The target is a DUF1330 domain-containing protein from Sphingomonadales.

Target sequence: MAAYFIASVTSHDDGWVADYQANVPPMVARFGGELICRSNQFERFEGEGAAPHYTVIIRFPAMADVQAFMACPDYAPFKVARIAGATSDIFAVAD

Starting binder sequence: SEEEREELIEALFRALYRKIKTLRNLKKLEKEITDKEERKAARRTKRRAKKKIKELIELLKMLGMDDSPEFKRAMKEVDEVLS

Co-folded model of the target and the binder:
């Protein structure tokens, strides 16, 4: 069953972005991830809260693949830089 | 021009506050890190942010801002995050 990785990101310090964009997409692909959506066009229909700067949706073959990507040692430096320079809300759902 | 100088000063203060927040996030993250690669990355990221903060402070001093209320407020936050 597919798993959908959903990340909403608000960056206060973009110094992490160039390296992240250059290096992380191949890592996502390594675990079978496919970019479904990346958008800065947010519309809230119900609920409250600030709009994120952008949202990313990536489909993986299974939840285990999301877990493997998140735990990948190669990802660590990019994960840390993102957490330092941005506020993120990241979760995955299984289909 | 004076307008160009004022715009530069505003940009430097904004960049400084962005780095201060980056260091705060990093200090919070360091309390939870158990992974060796994440710890190594955090130390490297912290060094780069501290170096940039020093550079931004020197640029603001060169522009005559070191006696301003704005600079003094920023330095209190810098001292806090570097302690």
């Amino acid at each position: 069953m597919a798993a959908y990785f959903i990340a909403s990101v608000t960056s206060h310090d973009d110094g992490w972005v160039a390296d992240y964009q250059a290096n992380v997409p191949p890592m996502v692909a390594r675990f079978g991830g496919e970019l479904i959506c990346r958008s800065n066009q947010f519309e809230r229909f119900e609920g409250e809260g600030a709009a994120p700067h952008y949202t990313v949706i990536i489909r993986f073959p299974a939840m285990a693949d999301v877990q493997a990507f998140m735990a990948c040692p190669d990802y660590a430096p990019f994960k840390v830089a993102r957490i330092a320079g941005a506020t993120s809300d990241i979760f995955a759902v299984a289909d | 021009s004076e307008e160009e100088r004022e715009e530069l000063i505003e940009a430097l203060f904004r960049a400084l506050y962005r780095k201060i927040k980056t260091l705060r996030n990093l200090k919070k993250l360091e309390k939870e890190i158990t992974d060796k690669e994440e710890r190594k990355a955090a130390r490297r990221t912290k060094r780069r942010a501290k170096k940039k903060i020093k550079e931004l402070i020197e640029l603001l001093k060169m522009l005559g801002m070191d006696d301003s209320p704005e600079f003094k407020r920023a330095m209190k936050e810098v001292d806090e995050v570097l302690s």

Nothing here has been tested at the bench: all structures and all effects on binding are a model's predictions.

What happens when the binder carries tryptophan in place of Thr22, tyrosine in place of Ala41 and arginine in place of Ala42?

The variant is a far poorer predicted binder, with no reliable placement on the target. Thr22, on the binder's first helix, hydrogen-bonds to target His12 and Asp13, while Ala41, on the second, rests against target Pro77 and Val80. Bulky replacements may not fit, and the starting design remains the parent.

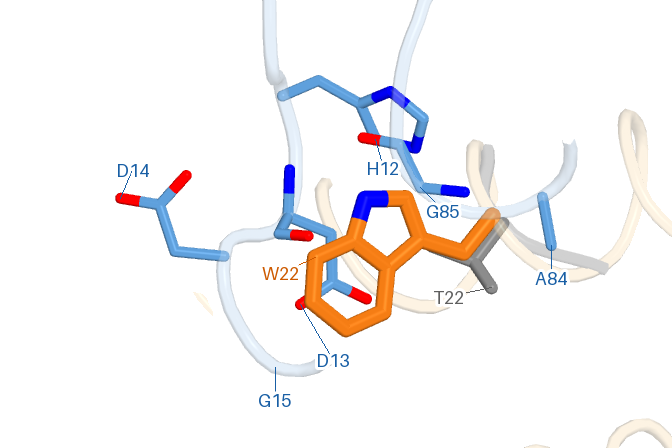
Tryptophan in place of Thr22, overlaid on the parent's pose near target His12, Asp13 and Ala84, with the old side chain gray, the new one orange and target residues blue. In every panel, a dashed line is a polar contact in that particular model; the text follows the consensus of the predictions, so the two can differ.

How about lysine in place of Arg18 and aspartate in place of both Glu37 and Glu38?

Predicted binding is essentially unchanged, and the parent stays. Every charge is preserved, and Asp38 still forms a salt bridge with target Lys79. It loses touch with target Val80, but closer contacts from Lys18 to target Asp13 and Asp37 to target Pro73 may compensate.

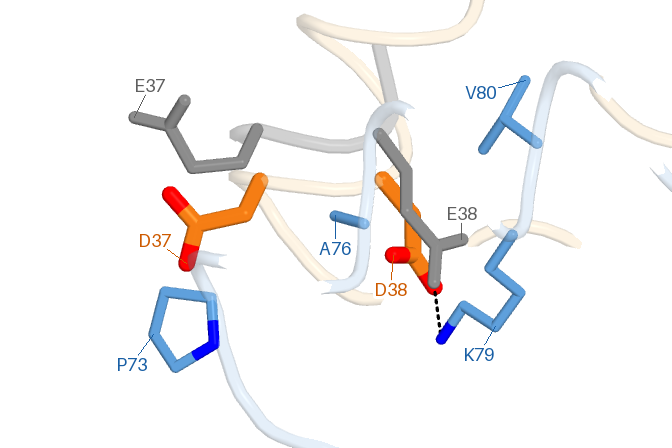
Aspartate in place of Glu37 and Glu38, beside target Pro73, Lys79 and Val80.

What comes of tyrosine in place of Lys19, phenylalanine in place of Asn25 and threonine in place of Leu26?

These mutations are predicted to destabilize the complex severely, leaving its arrangement uncertain. Tyrosine cannot reproduce Lys19's salt bridge with target Asp13, nor phenylalanine Asn25's hydrogen bonding to the backbone of target Ile83 and Ala84. Their separate costs are unknown.

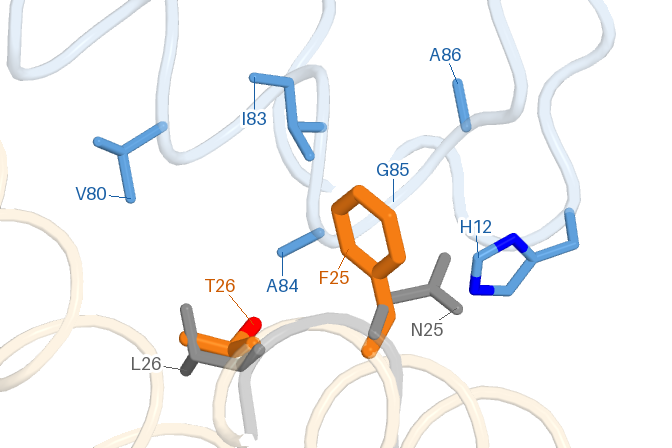
Phenylalanine in place of Asn25 and threonine in place of Leu26, overlaid near target Ile83 and Ala84.

And leucine in place of Arg18, arginine in place of Lys19 and valine in place of Leu26?

This is a poorer predicted binder. Arg19 keeps the salt bridge to target Asp13 and Leu18 settles against target His12, but Val26 only grazes target Ala84. Valine's branching near the backbone suits helices poorly, which may contribute.

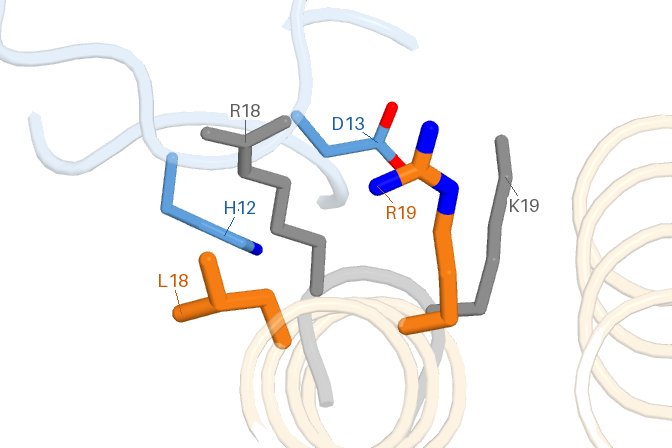
Arginine in place of Lys19 and leucine in place of Arg18, beside target His12 and Asp13.

What does arginine in place of Lys21 do alongside serine in place of Glu38?

The pair is predicted to destabilize the complex greatly, and no dependable pose emerges. Arginine preserves the charge beside target His12, whereas short, neutral serine cannot form a salt bridge with target Lys79, making it the likelier cause.

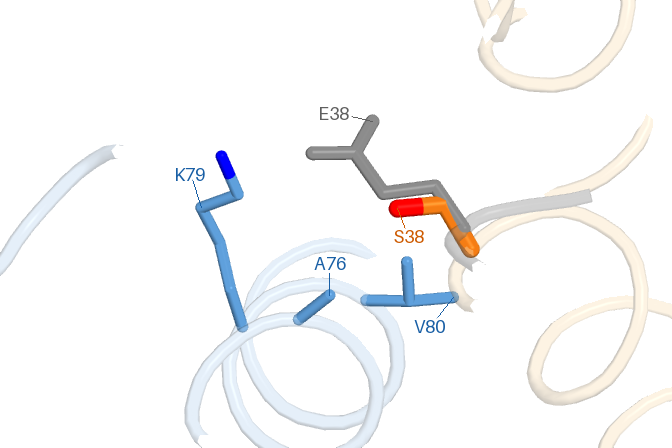
Serine in place of Glu38, with target Lys79 and Val80.

What if the binder has leucine in place of Arg18, arginine in place of Glu37 and aspartate in place of Glu38?

A far poorer predicted binder results, with no clear docking position. Asp38 was tolerated earlier, so suspicion falls on the other mutations or the combination. Arg37 reverses a charge near target Pro73 and Ala76 and might repel target Lys79.

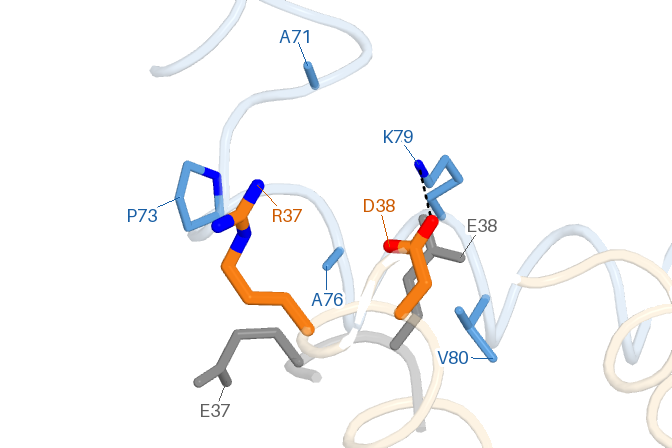
Aspartate in place of Glu38 and arginine in place of Glu37, near target Pro73, Ala76 and Lys79.

How does the binder fare with glutamine in place of Lys21 and phenylalanine in place of Asp35?

It is a poorer predicted binder. Gln21 still leans on target His12, and Phe35, in a binder loop, gains contact with target Ala71. The contacts do not explain the decline.

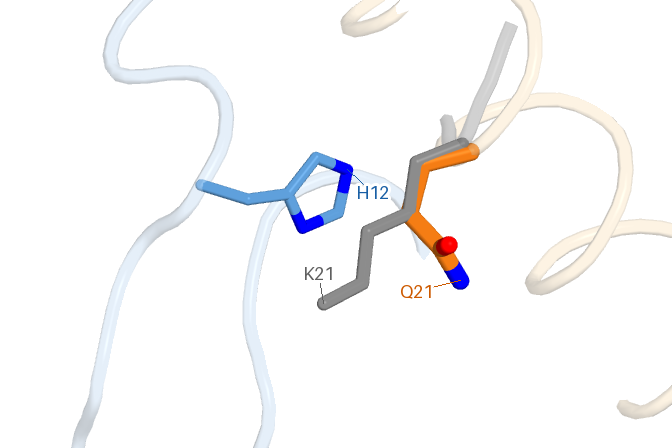
Glutamine in place of Lys21, beside target His12.

What about isoleucine in place of Arg18 with phenylalanine in place of Leu26?

Together they are predicted to destabilize the complex sharply, and the binder finds no convincing position. Arg18 only brushes target His12 and Asp13, but Leu26 lies against target Ala84, where a rigid ring may lack room.

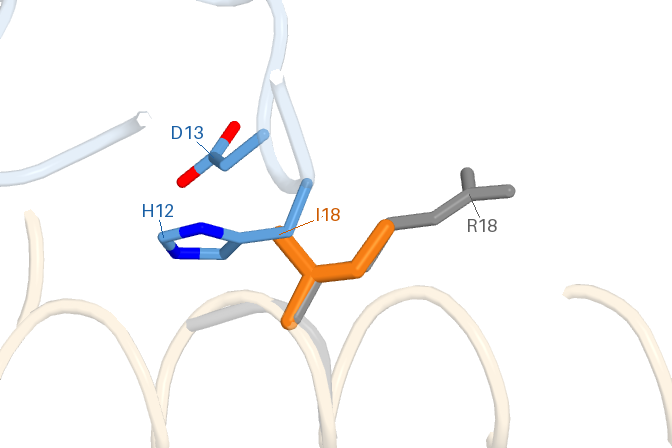
Isoleucine in place of Arg18, overlaid near target His12 and Asp13.

What follows from alanine in place of Lys21, valine in place of Leu29 and proline in place of Ala42?

The variant is a much poorer predicted binder, without a trustworthy pose. Shorter side chains could lose Lys21's contact with target His12 and Leu29's with target Val80 and Ile83, while proline may kink the binder's second helix.

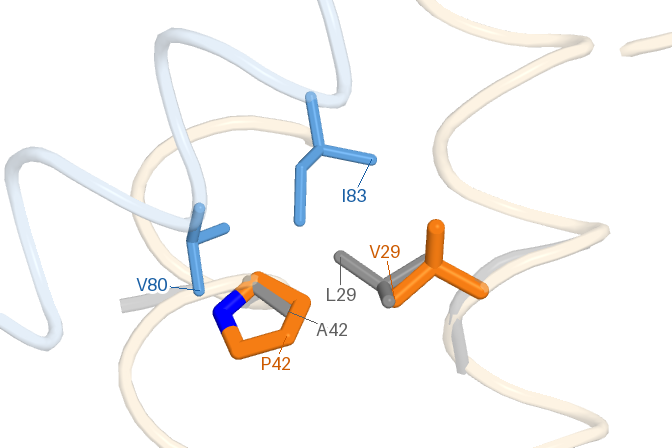
Valine in place of Leu29 and proline in place of Ala42, overlaid near target Val80 and Ile83.

And isoleucine in place of Thr22 with aspartate in place of Asn25?

The prediction is a strongly destabilized complex of uncertain geometry. Isoleucine lacks the hydroxyl that bonds to target His12 and Asp13, and aspartate may set a negative charge against the backbone oxygens of target Ile83 and Ala84.

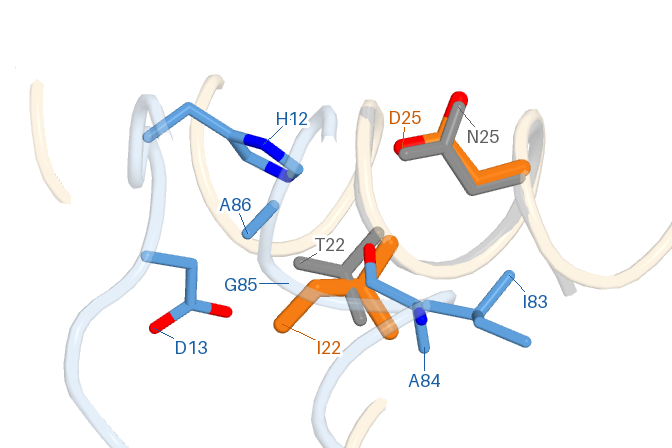
Isoleucine in place of Thr22 and aspartate in place of Asn25, overlaid near target His12, Asp13 and Ala84.

What is the effect of glutamate in place of Lys19, asparagine in place of Thr22 and threonine in place of Glu38?

They make a far poorer predicted binder that cannot be placed reliably. The salt bridges to target Asp13 and Lys79 both lose their partners, and Glu19 probably repels that aspartate.

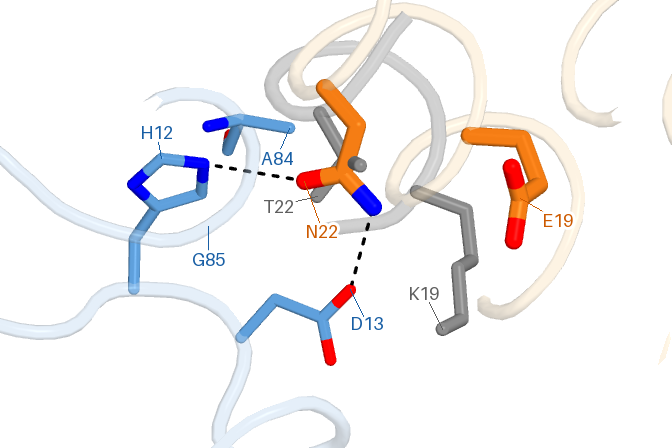
Asparagine in place of Thr22 and glutamate in place of Lys19, near target His12 and Asp13.

How does arginine in place of Lys21 combine with alanine in place of Leu26?

The pair is predicted to stabilize the complex, and this variant becomes the parent. Arg21 maintains the contact with target His12. Ala26 only skims target Ala84, while binder Leu29 trades target Val80 for Ala84. A small, helix-friendly residue may let the surfaces settle together, though neither mutation is tried alone.

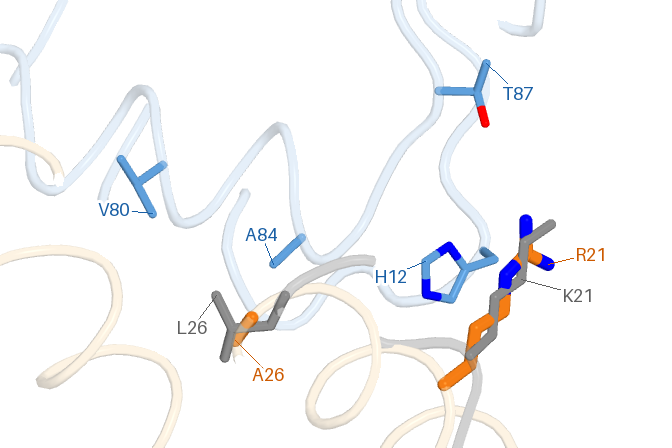
Arginine in place of Lys21 and alanine in place of Leu26, with target His12, Val80 and Ala84.

What happens with serine in place of Thr22 and alanine in place of Lys40?

This is a far poorer predicted binder than the new parent. Ser22 keeps the hydrogen bonds to target His12 and Asp13 and adds bonding to target Ala84's backbone, but neither it nor binder Leu29 now nestles against that alanine. Position 40 makes no lasting target contact, and the size of the drop is unexplained.

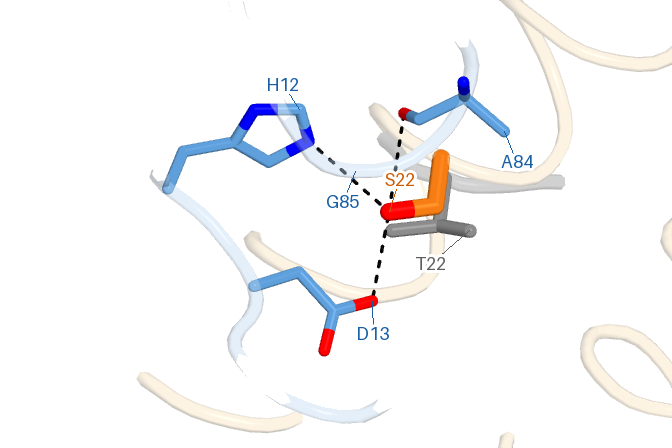
Serine in place of Thr22, among target His12, Asp13 and Ala84.

What about methionine in place of Arg21, leucine in place of Ala26 and aspartate in place of Leu29?

They are predicted to destabilize the complex heavily, with no credible pose. Leu26 was workable in the starting design. Asp29 is more suspect, bringing charge to the greasy surface of target Ile83 and Ala84.

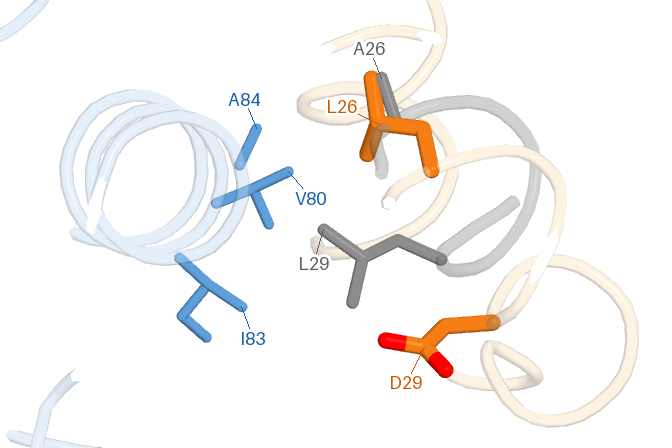
Aspartate in place of Leu29 and leucine in place of Ala26, overlaid near target Val80, Ile83 and Ala84.

And arginine in place of both Leu29 and Ala41?

The result is a much poorer predicted binder whose position is unresolved. Both sites face nonpolar target residues, Ile83 and Ala84 for Leu29 and Val80 for Ala41, where long, charged side chains are probably hard to bury.

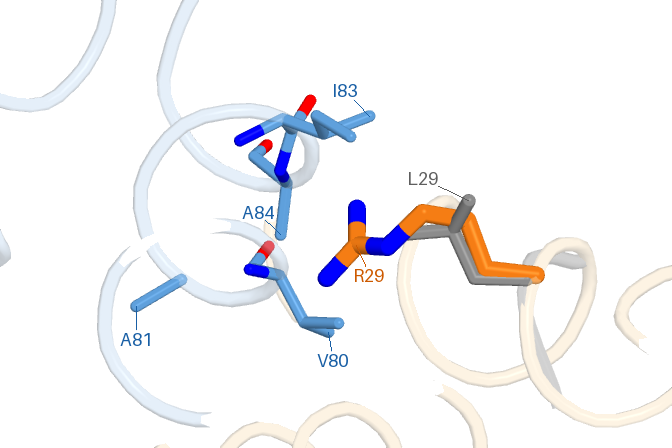
Arginine in place of Leu29, overlaid near target Val80, Ile83 and Ala84.

What comes of glycine in place of Arg18, serine in place of Thr22 and isoleucine in place of Asn25?

The variant is a better predicted binder and takes over as parent. Gly18 stays peripheral, and Ser22 bonds to target His12, Asp13 and the backbone of Ala84. Ile25 gives up asparagine's hydrogen bonding but lies against target Ala84, which binder Leu29 leaves. Serine may take over the polar role while isoleucine supplies a greasy surface, which could explain why Ser22 fares differently here.

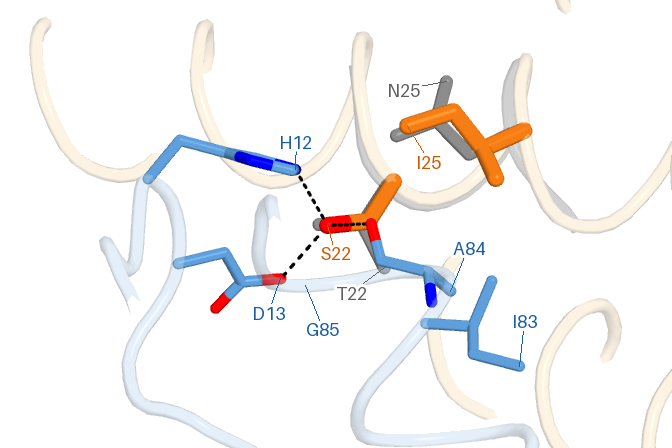
Serine in place of Thr22 and isoleucine in place of Asn25, with target His12, Asp13 and Ala84.

How does the binder respond to glutamate in place of Lys19 and proline in place of Ala41?

These mutations are predicted to destabilize the complex drastically, leaving no well-defined pose. Glu19 again confronts target Asp13 with like charge, and proline may distort the binder helix where it meets target Pro77 and Val80.

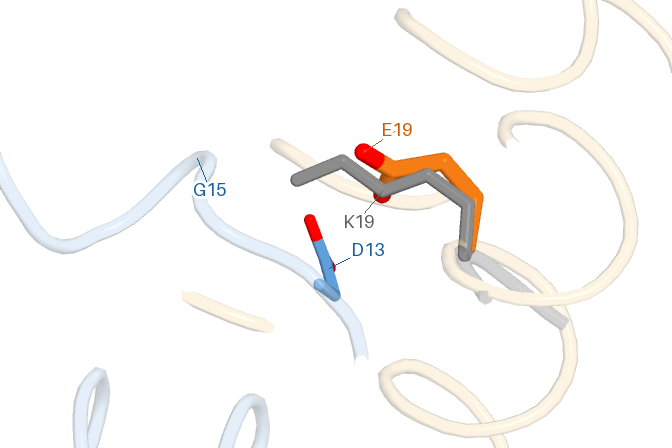
Glutamate in place of Lys19, overlaid near target Asp13 and Gly15.

What does alanine in place of Lys40 do with glycine in place of Ala41?

It gives a poorer predicted binder. Without alanine's methyl group, Gly41 hardly reaches target Pro77 and Val80, although binder Glu38 gains contact with target Ala76. Position 40 still has no stable target contact, but both variants carrying Ala40 lose ground, so an indirect effect is possible.

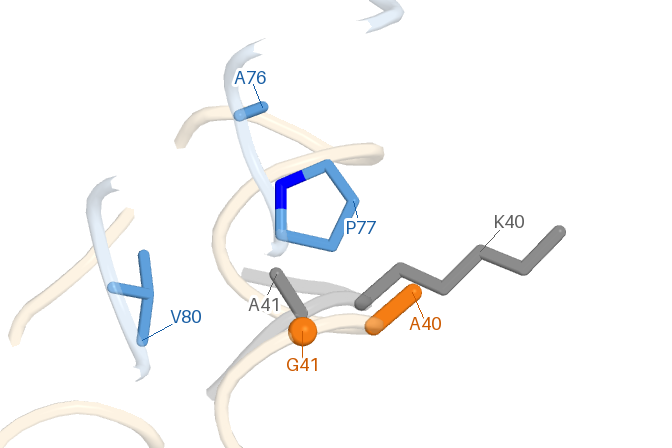
Glycine in place of Ala41 and alanine in place of Lys40, near target Ala76, Pro77 and Val80.

The best design overall, a better predicted binder than the start, carries Gly18, Arg21, Ser22, Ile25 and Ala26: SEEEREELIEALFRALYGKIRSLRIAKKLEKEITDKEERKAARRTKRRAKKKIKELIELLKMLGMDDSPEFKRAMKEVDEVLS

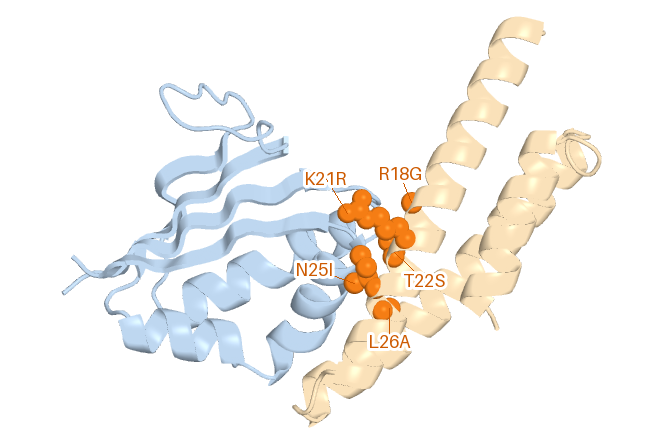
The final complex, with the target pale blue, the binder pale orange and side chains that differ from the start as orange spheres.

At the target's His12 and Asp13 loop, the predictions favor a positive residue at binder position 19, arginine at 21 and a small hydroxyl side chain at 22. Along the target helix running through Pro77 to Ala84, they favor nonpolar partners: isoleucine at 25 when paired with Ser22, leucine at 29 and alanine at 26 and 41. An acid at binder position 38 pairs with target Lys79, and binder Arg48 forms a salt bridge with target Asp19 in the final model.

Because the mutations come in groups, the warnings are inferences. The predictions argue against reversing or removing the charges at 19 and 38, bulk at 22 or 41, charge at 29, and proline at 41 or 42.